# A nanobody interface with an HK97 gp10 family phage protein

The target was an HK97 gp10 family phage protein, or possibly one domain of it: MPANDAKSFALQIKQEWADKVEDLEEATALIGLTAFRGVVQKSPVDSGRFRGNWNASIGEPNFTTTETVDPSGSATISAATTTLGAYDATDGFPAINISNGLPYGPRLEDGYSGQAPNGMVALTITEIEAQFDGMEV

The starting binder was a nanobody of 117 residues: QVQLVESGGGLVQAGDSLRLSCAASGRTYIFYDIGWFRQAPGKERERVASIDRVDGSTDYADSVKGRFTISRDNAKRTLYLQMNTLKPEDTAVYYCAAETVRGRLYWGQGTQVTVSS

Folding the sequences together gives this model.
């Protein structure tokens, strides 16, 4: 029984926790990116400005908006992938924020556009719950 | 902790079909993207096909579009590459690879595919 004194046991726990934190960092980042992709891909497209104004951020939400248009959503998703690739939980698990600062988002979520009659956010949450519920290692 | 094991390679004639499998074990729920790469003698390793974990969308190298099909069986934790209408230029070692959102890469050991005229 190699780790039975208090110092050796504490070192084992610290190492096992670091391994679990790394796995949880990856899972958290994946769930965040999956949710981000879901809201972008379900968003209605006219010019692509609404899609282009989805932001992923760590810690604080980002409600800034630009005139950027992204009808496919691919550049927007690529930027979020870069941001979430830097997710770090060394000092706790900071929040991942998915935000869109354009003021008509709530109307679109309520089905104002025929392209998304059931919204984006609620459907994405349902899909995330189904996809990651009961996941085994 | 994560293991990728390819199978299904071999020697075939041009025009034949071949199906590669990649069995994944360990903590596979962390994968963002999974796919097939290949490396011919004297050439750089190149992407052949990949599949997105979330929406199942696929991407193919131009040289294999219409001939190769990537697919995935989540219950069996297995990735497939169906290779039809094989050509001598498809001769390579084929690798299964997976990437996480934070950029960690996992590689299999590869399986040889040889296509003779």

The target site was largely helical. An acidic stretch (Glu22, Asp23, Glu25 and Glu26) led into a hydrophobic one (Ala27, Ala29, Leu30 and Leu33), followed by Arg37. Further along the chain, the site included Ile77, Leu84, Gly85 and Tyr87, as well as Phe132, Met135 and Val137 near the C-terminus.

Nothing was measured in the laboratory: the structures and the effects of substitutions were all computational predictions. Each variant was built from, and compared with, the best design so far, termed the reference. Substitutions always refer to the binder, and numbering is sequential along each chain, without an antibody scheme.

## The three binding loops

Variant 1 carried R27M+Y29F in CDR1, removing a positive charge and a hydroxyl group. The starting design could not be placed reliably on the target, so the contacts of its residues were unknown. The pair was predicted to be deleterious, and the variant's placement was also uncertain.

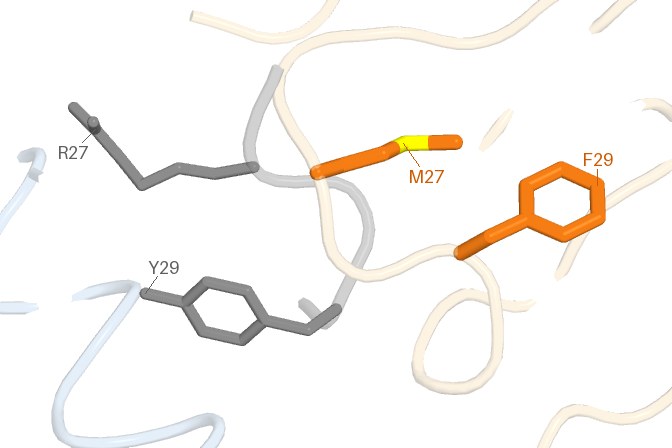
R27M+Y29F, with the old binder overlaid on the new pose, old side chains in gray and new ones in orange, and no target residue (blue elsewhere) near enough to draw. Each close-up shows one of several predicted models, with close polar atoms joined by dashes; the text follows the consensus of the predictions, so the two can differ.

Variant 2, G26R+R102E, replaced a flexible CDR1 glycine with arginine and reversed a charge in CDR3. Predicted affinity decreased, with no dependable structure to explain why.

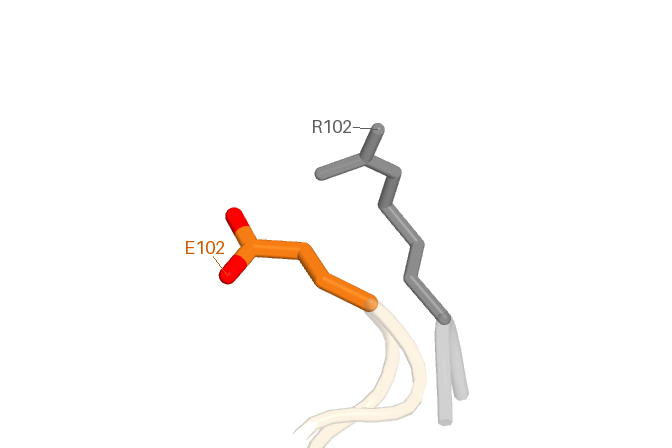
R102E, with the old binder overlaid on the new pose and no target residue in range.

Variant 3, F31A+D55E+R102T, removed a CDR1 ring, lengthened a CDR2 acid and put a small polar residue in CDR3. The combination was predicted to be neutral and was not retained. Its binding mode remained unresolved.

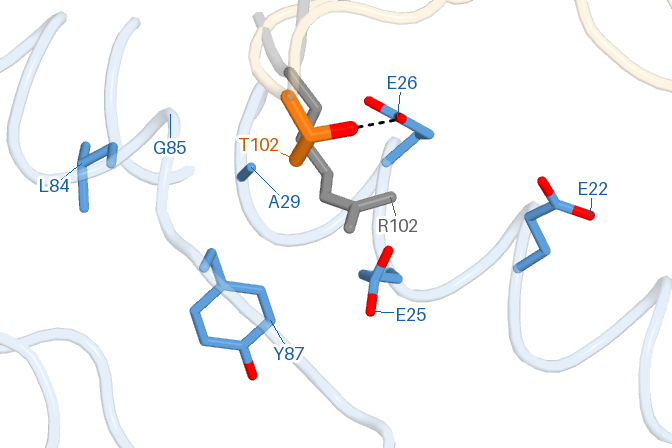
R102T among target residues including Glu25, Glu26, Gly85 and Tyr87.

In variant 4, Y32D+R102Y, CDR1 exchanged an aromatic residue for an acid while CDR3 gained a ring. It was predicted to bind more weakly, and no contacts could be assigned.

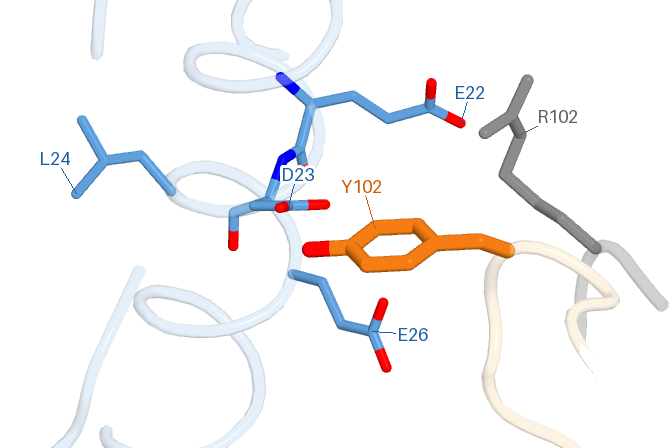
R102Y near target Glu22, Asp23, Leu24 and Glu26, with the old binder overlaid on the new pose.

Variant 5, F31N+Y32F, made one CDR1 position polar and removed the hydroxyl from the next. Predicted affinity was essentially unchanged, and the starting design was kept.

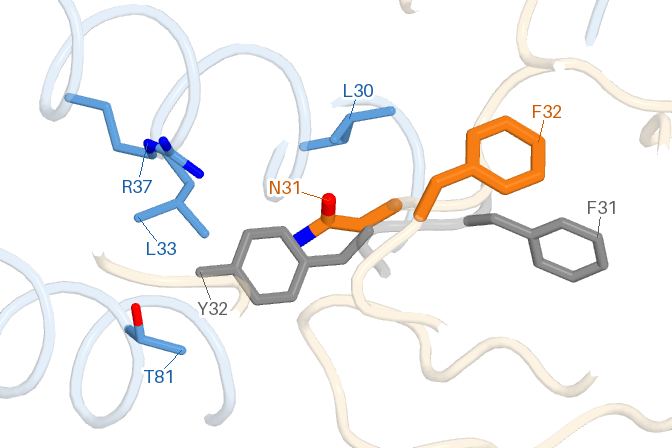
F31N+Y32F with target Leu30, Leu33, Arg37 and Thr81.

Variant 6, Y29I+D52H, introduced a branched aliphatic residue in CDR1 and replaced a CDR2 acid with histidine. Together these were predicted to diminish binding.

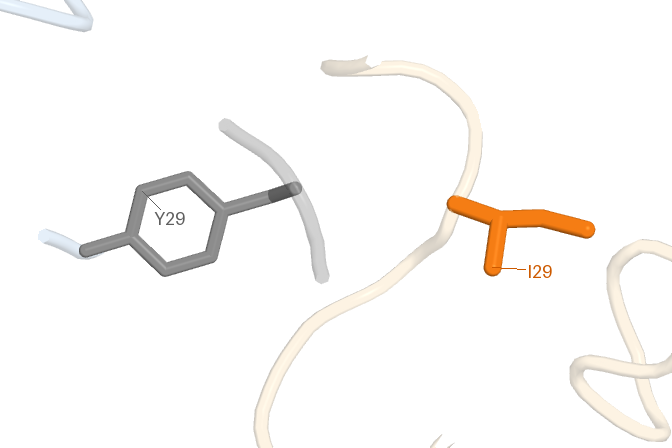
Y29I, with the old binder overlaid on the new pose and no target residue nearby.

Variant 7, F31M+V101E, traded a CDR1 ring for a flexible chain and made a hydrophobic CDR3 position acidic. Predicted affinity fell. An added carboxylate might suit this acidic site poorly, although no reliable contacts supported that inference.

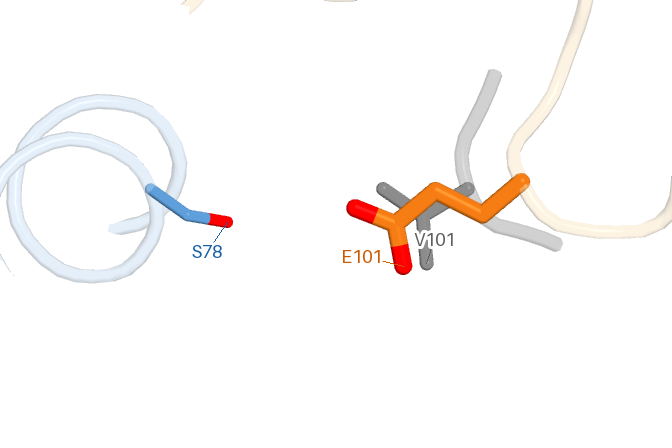
V101E near target Ser78, with the old binder overlaid on the new pose.

Variant 8, Y29I+D52E+R104K, combined isoleucine in CDR1 with substitutions that preserved charge in CDR2 and CDR3. The set was predicted to be deleterious.

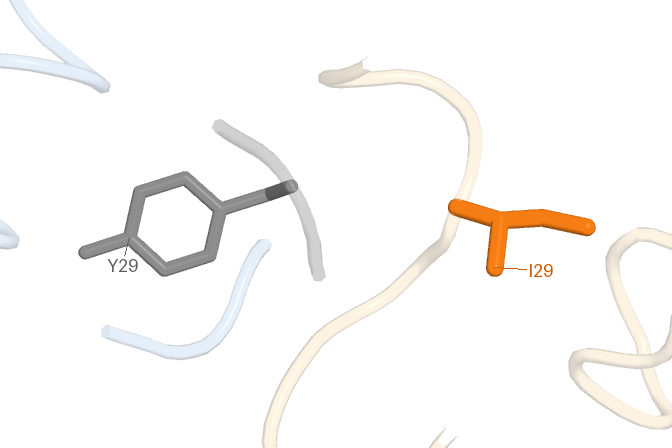
Y29I, with the old binder superimposed on the new pose and no target residue in range.

Variant 9, Y32V+D52E, paired a smaller CDR1 side chain with the longer CDR2 acid. It was predicted to bind more weakly than the reference.

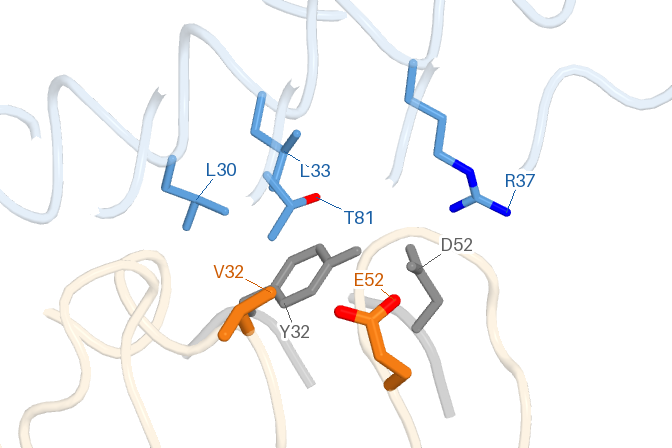
Y32V+D52E with target Leu30, Leu33, Arg37 and Thr81.

Variant 10, Y29L+R104T, placed leucine in CDR1 and removed a positive charge from CDR3. Predicted affinity decreased. Like all the preceding variants, it lacked a trustworthy placement, so contacts could not account for the result.

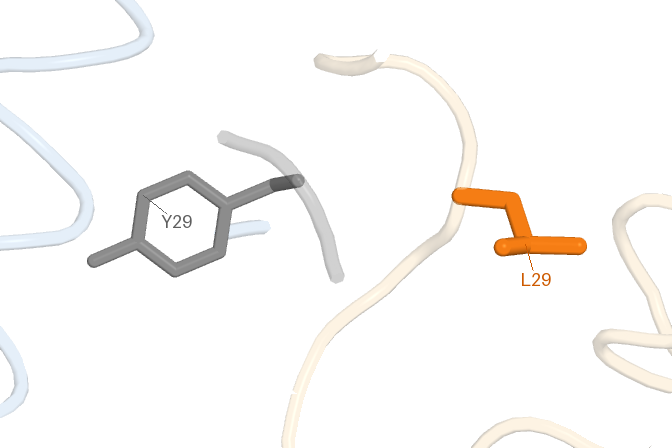
Y29L, with the old binder overlaid on the new pose and no target residue nearby.

## CDR1 and the target's C-terminus

Variant 11, R27S+Y29V, shortened two large CDR1 side chains, neither of which had known partners in the starting design. It was predicted to bind more tightly and became the reference.

The binder now adopted a defined position. Its Ser27 formed a hydrogen bond with target Asp23 and lay against both Asp23 and Val137, while its Val29 nestled among target Phe132, Met135 and Val137. The shorter side chains plausibly let the loop approach closely, presenting a hydroxyl to the acid and a compact nonpolar group to the hydrophobic patch. Neither substitution was tested alone, so their contributions could not be separated.

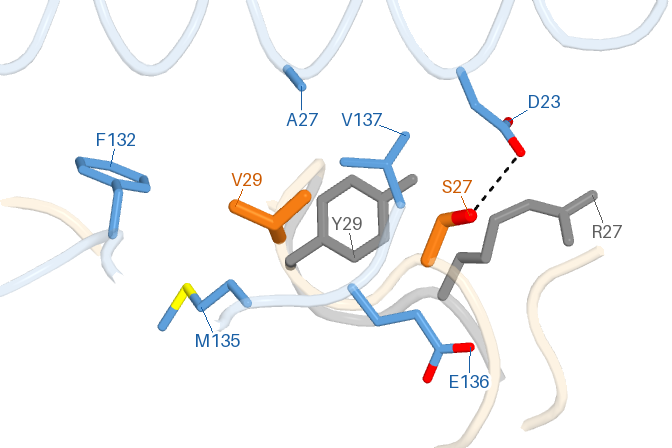
R27S+Y29V with target Asp23, Ala27, Phe132, Met135, Glu136 and Val137.

## The loops along the helical face

Variant 12 added F31T+D55M+R102T, one substitution in each loop. In the reference, binder Phe31 only grazed target Leu30, and binder Asp55 made marginal contact with target Arg37. Binder Arg102 formed salt bridges with target Glu25 and Glu26 and rested against both acids and Gly85. It also made a backbone hydrogen bond to Glu26 and a hydrogen bond to the main chain of target Tyr87. The combination was predicted to boost binding, and all three substitutions were carried forward.

Binder Thr31 still only brushed Leu30, whereas Met55 packed against target Arg37 and Ile77. Binder Thr102 gave up the salt bridges and the bond to Tyr87, but stayed against Glu26 and Gly85, kept the backbone hydrogen bond and added a side-chain bond to Glu26. Elsewhere, binder Arg104 gained a salt bridge with Glu26, and binder Gln1 gained contact with target Asp19 and a backbone hydrogen bond to Asp23.

Methionine may have supplied nonpolar surface that aspartate lacked, while threonine may have left room for Arg104 to reach Glu26. R102T had also appeared in the neutral variant 3, so any benefit from it might have depended on its surroundings.

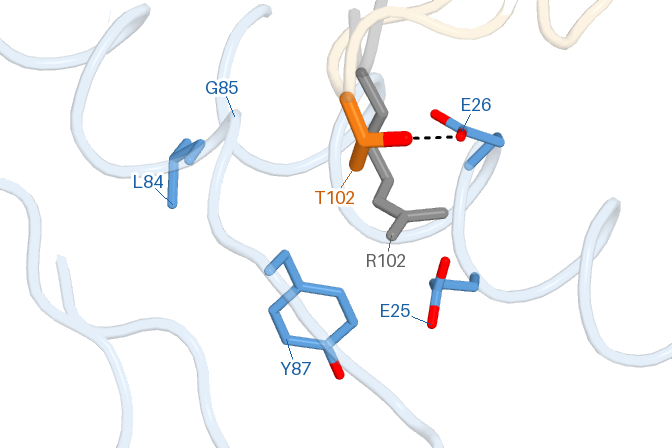
R102T with target Glu25, Glu26, Leu84, Gly85 and Tyr87.

## Position 29 and the margins of the interface

Variant 13 carried V29F+I34L in CDR1. Binder Val29 lay against target Phe132 and Met135, while Ile34 had no persistent contact with the target. Predicted affinity decreased sharply, and the binder could no longer be placed reliably. Phenylalanine might have been too bulky for the space that valine occupied, although I34L could also have contributed.

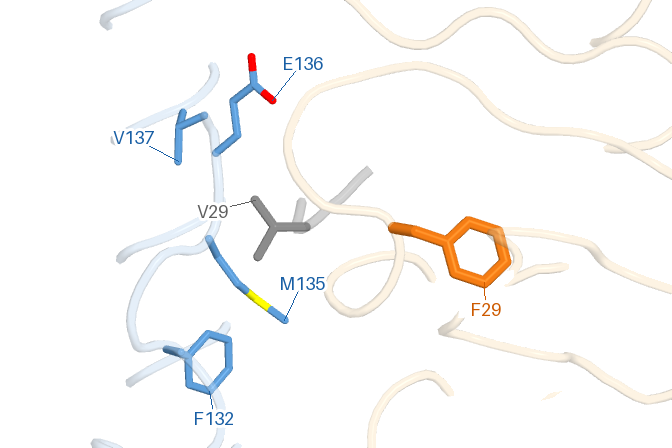
V29F overlaid on the earlier design's pose, with target Phe132, Met135, Glu136 and Val137.

Variant 14, V29F+S57T, altered the same packed valine together with a CDR2 serine that had no stable target partner. It was predicted to be strongly deleterious, and its binding mode was undefined. A similar loss without I34L pointed toward Phe29 as the shared cause.

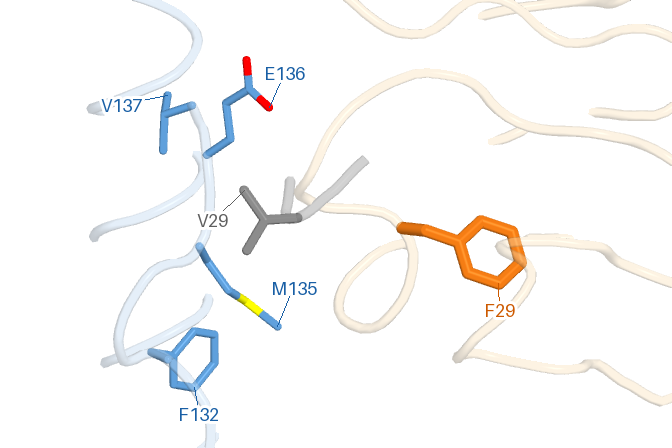
V29F beside target Phe132, Met135, Glu136 and Val137, in the earlier design's pose.

Variant 15, V29F+I34L+L105Y, joined the two CDR1 substitutions to one at Leu105, a CDR3 residue without steady target contact. It was predicted to bind far more weakly and yielded no dependable contacts. Tyrosine evidently did not offset the CDR1 changes.

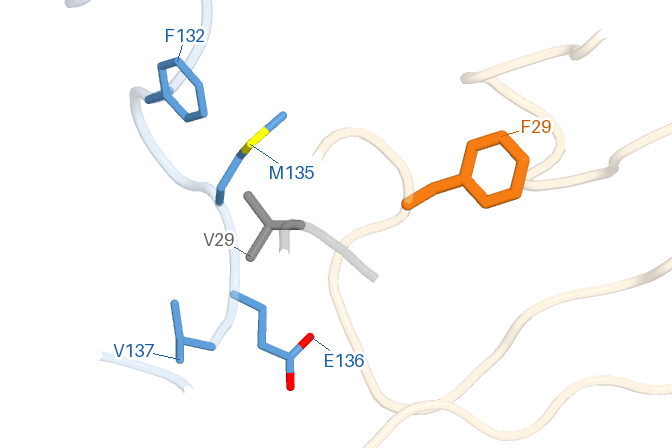
V29F superimposed on the earlier design's pose, near target Phe132, Met135, Glu136 and Val137.

Variant 16, D52N+L105Y, replaced a CDR2 acid with its amide and the CDR3 leucine with tyrosine. Neither old residue consistently touched the target. The pair was predicted to be beneficial, and this variant became the reference.

Neither new residue made a steady contact, and binder Met55 lost its packing against target Arg37, so the contacts did not explain the gain. Removing a negative charge might have helped against an acidic target, or either substitution might have altered loop shape.

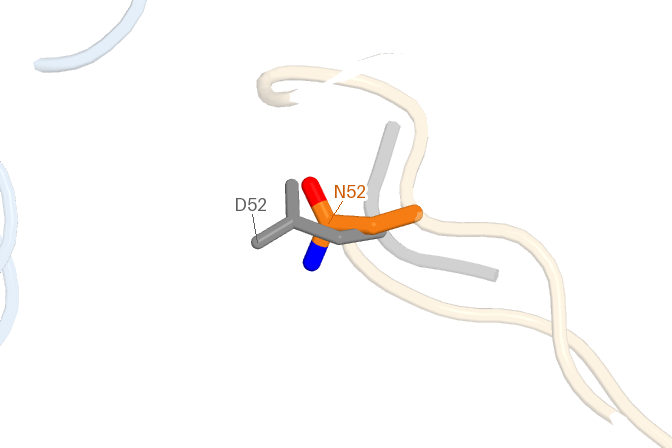
D52N, with no target residue close enough to draw.

Variant 17 applied V29F+I34L to this reference, in which binder Val29 still met target Phe132 and Met135 and Ile34 still lacked a stable target partner. The pair was predicted to diminish binding greatly, and the placement again became uncertain, consistent with limited room at position 29.

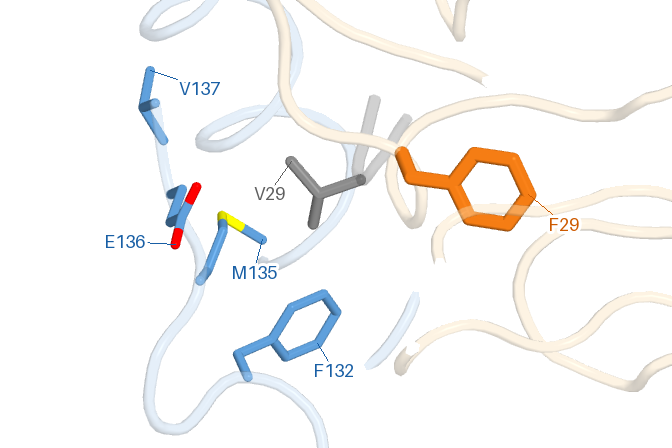
V29F with target Phe132, Met135, Glu136 and Val137.

## The interface as a whole

The best design was variant 16, carrying R27S+Y29V+F31T+D52N+D55M+R102T+L105Y: QVQLVESGGGLVQAGDSLRLSCAASGSTVITYDIGWFRQAPGKERERVASINRVMGSTDYADSVKGRFTISRDNAKRTLYLQMNTLKPEDTAVYYCAAETVTGRYYWGQGTQVTVSS

It was predicted to bind far more tightly than the starting design, although confidence in its modelled interface was only moderate.

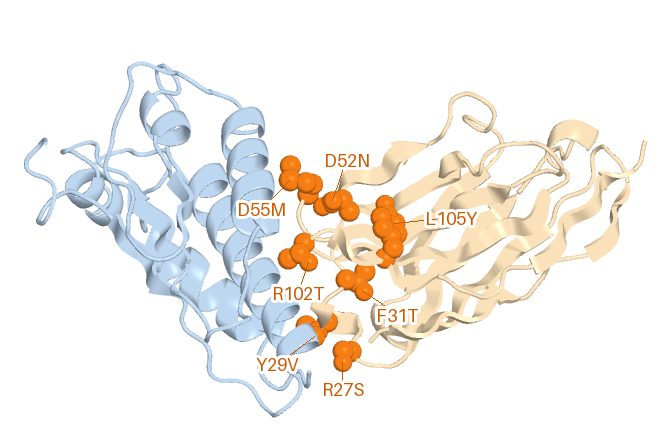
The final complex, with the target in pale blue, the binder in pale orange and the side chains that differ from the start as orange spheres.

At the target's acidic stretch, the predictions favored small hydrogen-bonding side chains supported by a well-placed positive charge. Binder Ser27 bonded to Asp23, Thr100 and Thr102 bonded to Glu26, and Gln1 reached Glu22 and Asp23. Binder Arg104 formed salt bridges with Glu22, Glu25 and Glu26.

Across the rest of the helical face, they favored mainly nonpolar packing. Binder Val101 covered target Ala29, Leu30 and Leu84, and binder Tyr32 met Leu30 and Leu33. Binder Ile30 lay against target Ala27 and the adjacent acids, Val54 against Leu33 and Arg37, and Met55 against Ile77. Variants that placed an acid at binder position 32 or 101, or replaced Arg104, had lower predicted affinity, though always alongside other substitutions.

At the target's C-terminal patch, the predictions favored a compact valine at binder position 29, paired with serine at 27. Isoleucine and leucine were tried only in other combinations that retained Arg27, so their fit here remained open. The clearest substitution to avoid was phenylalanine at 29: although never tested alone, it was present in every variant with a large predicted loss of binding.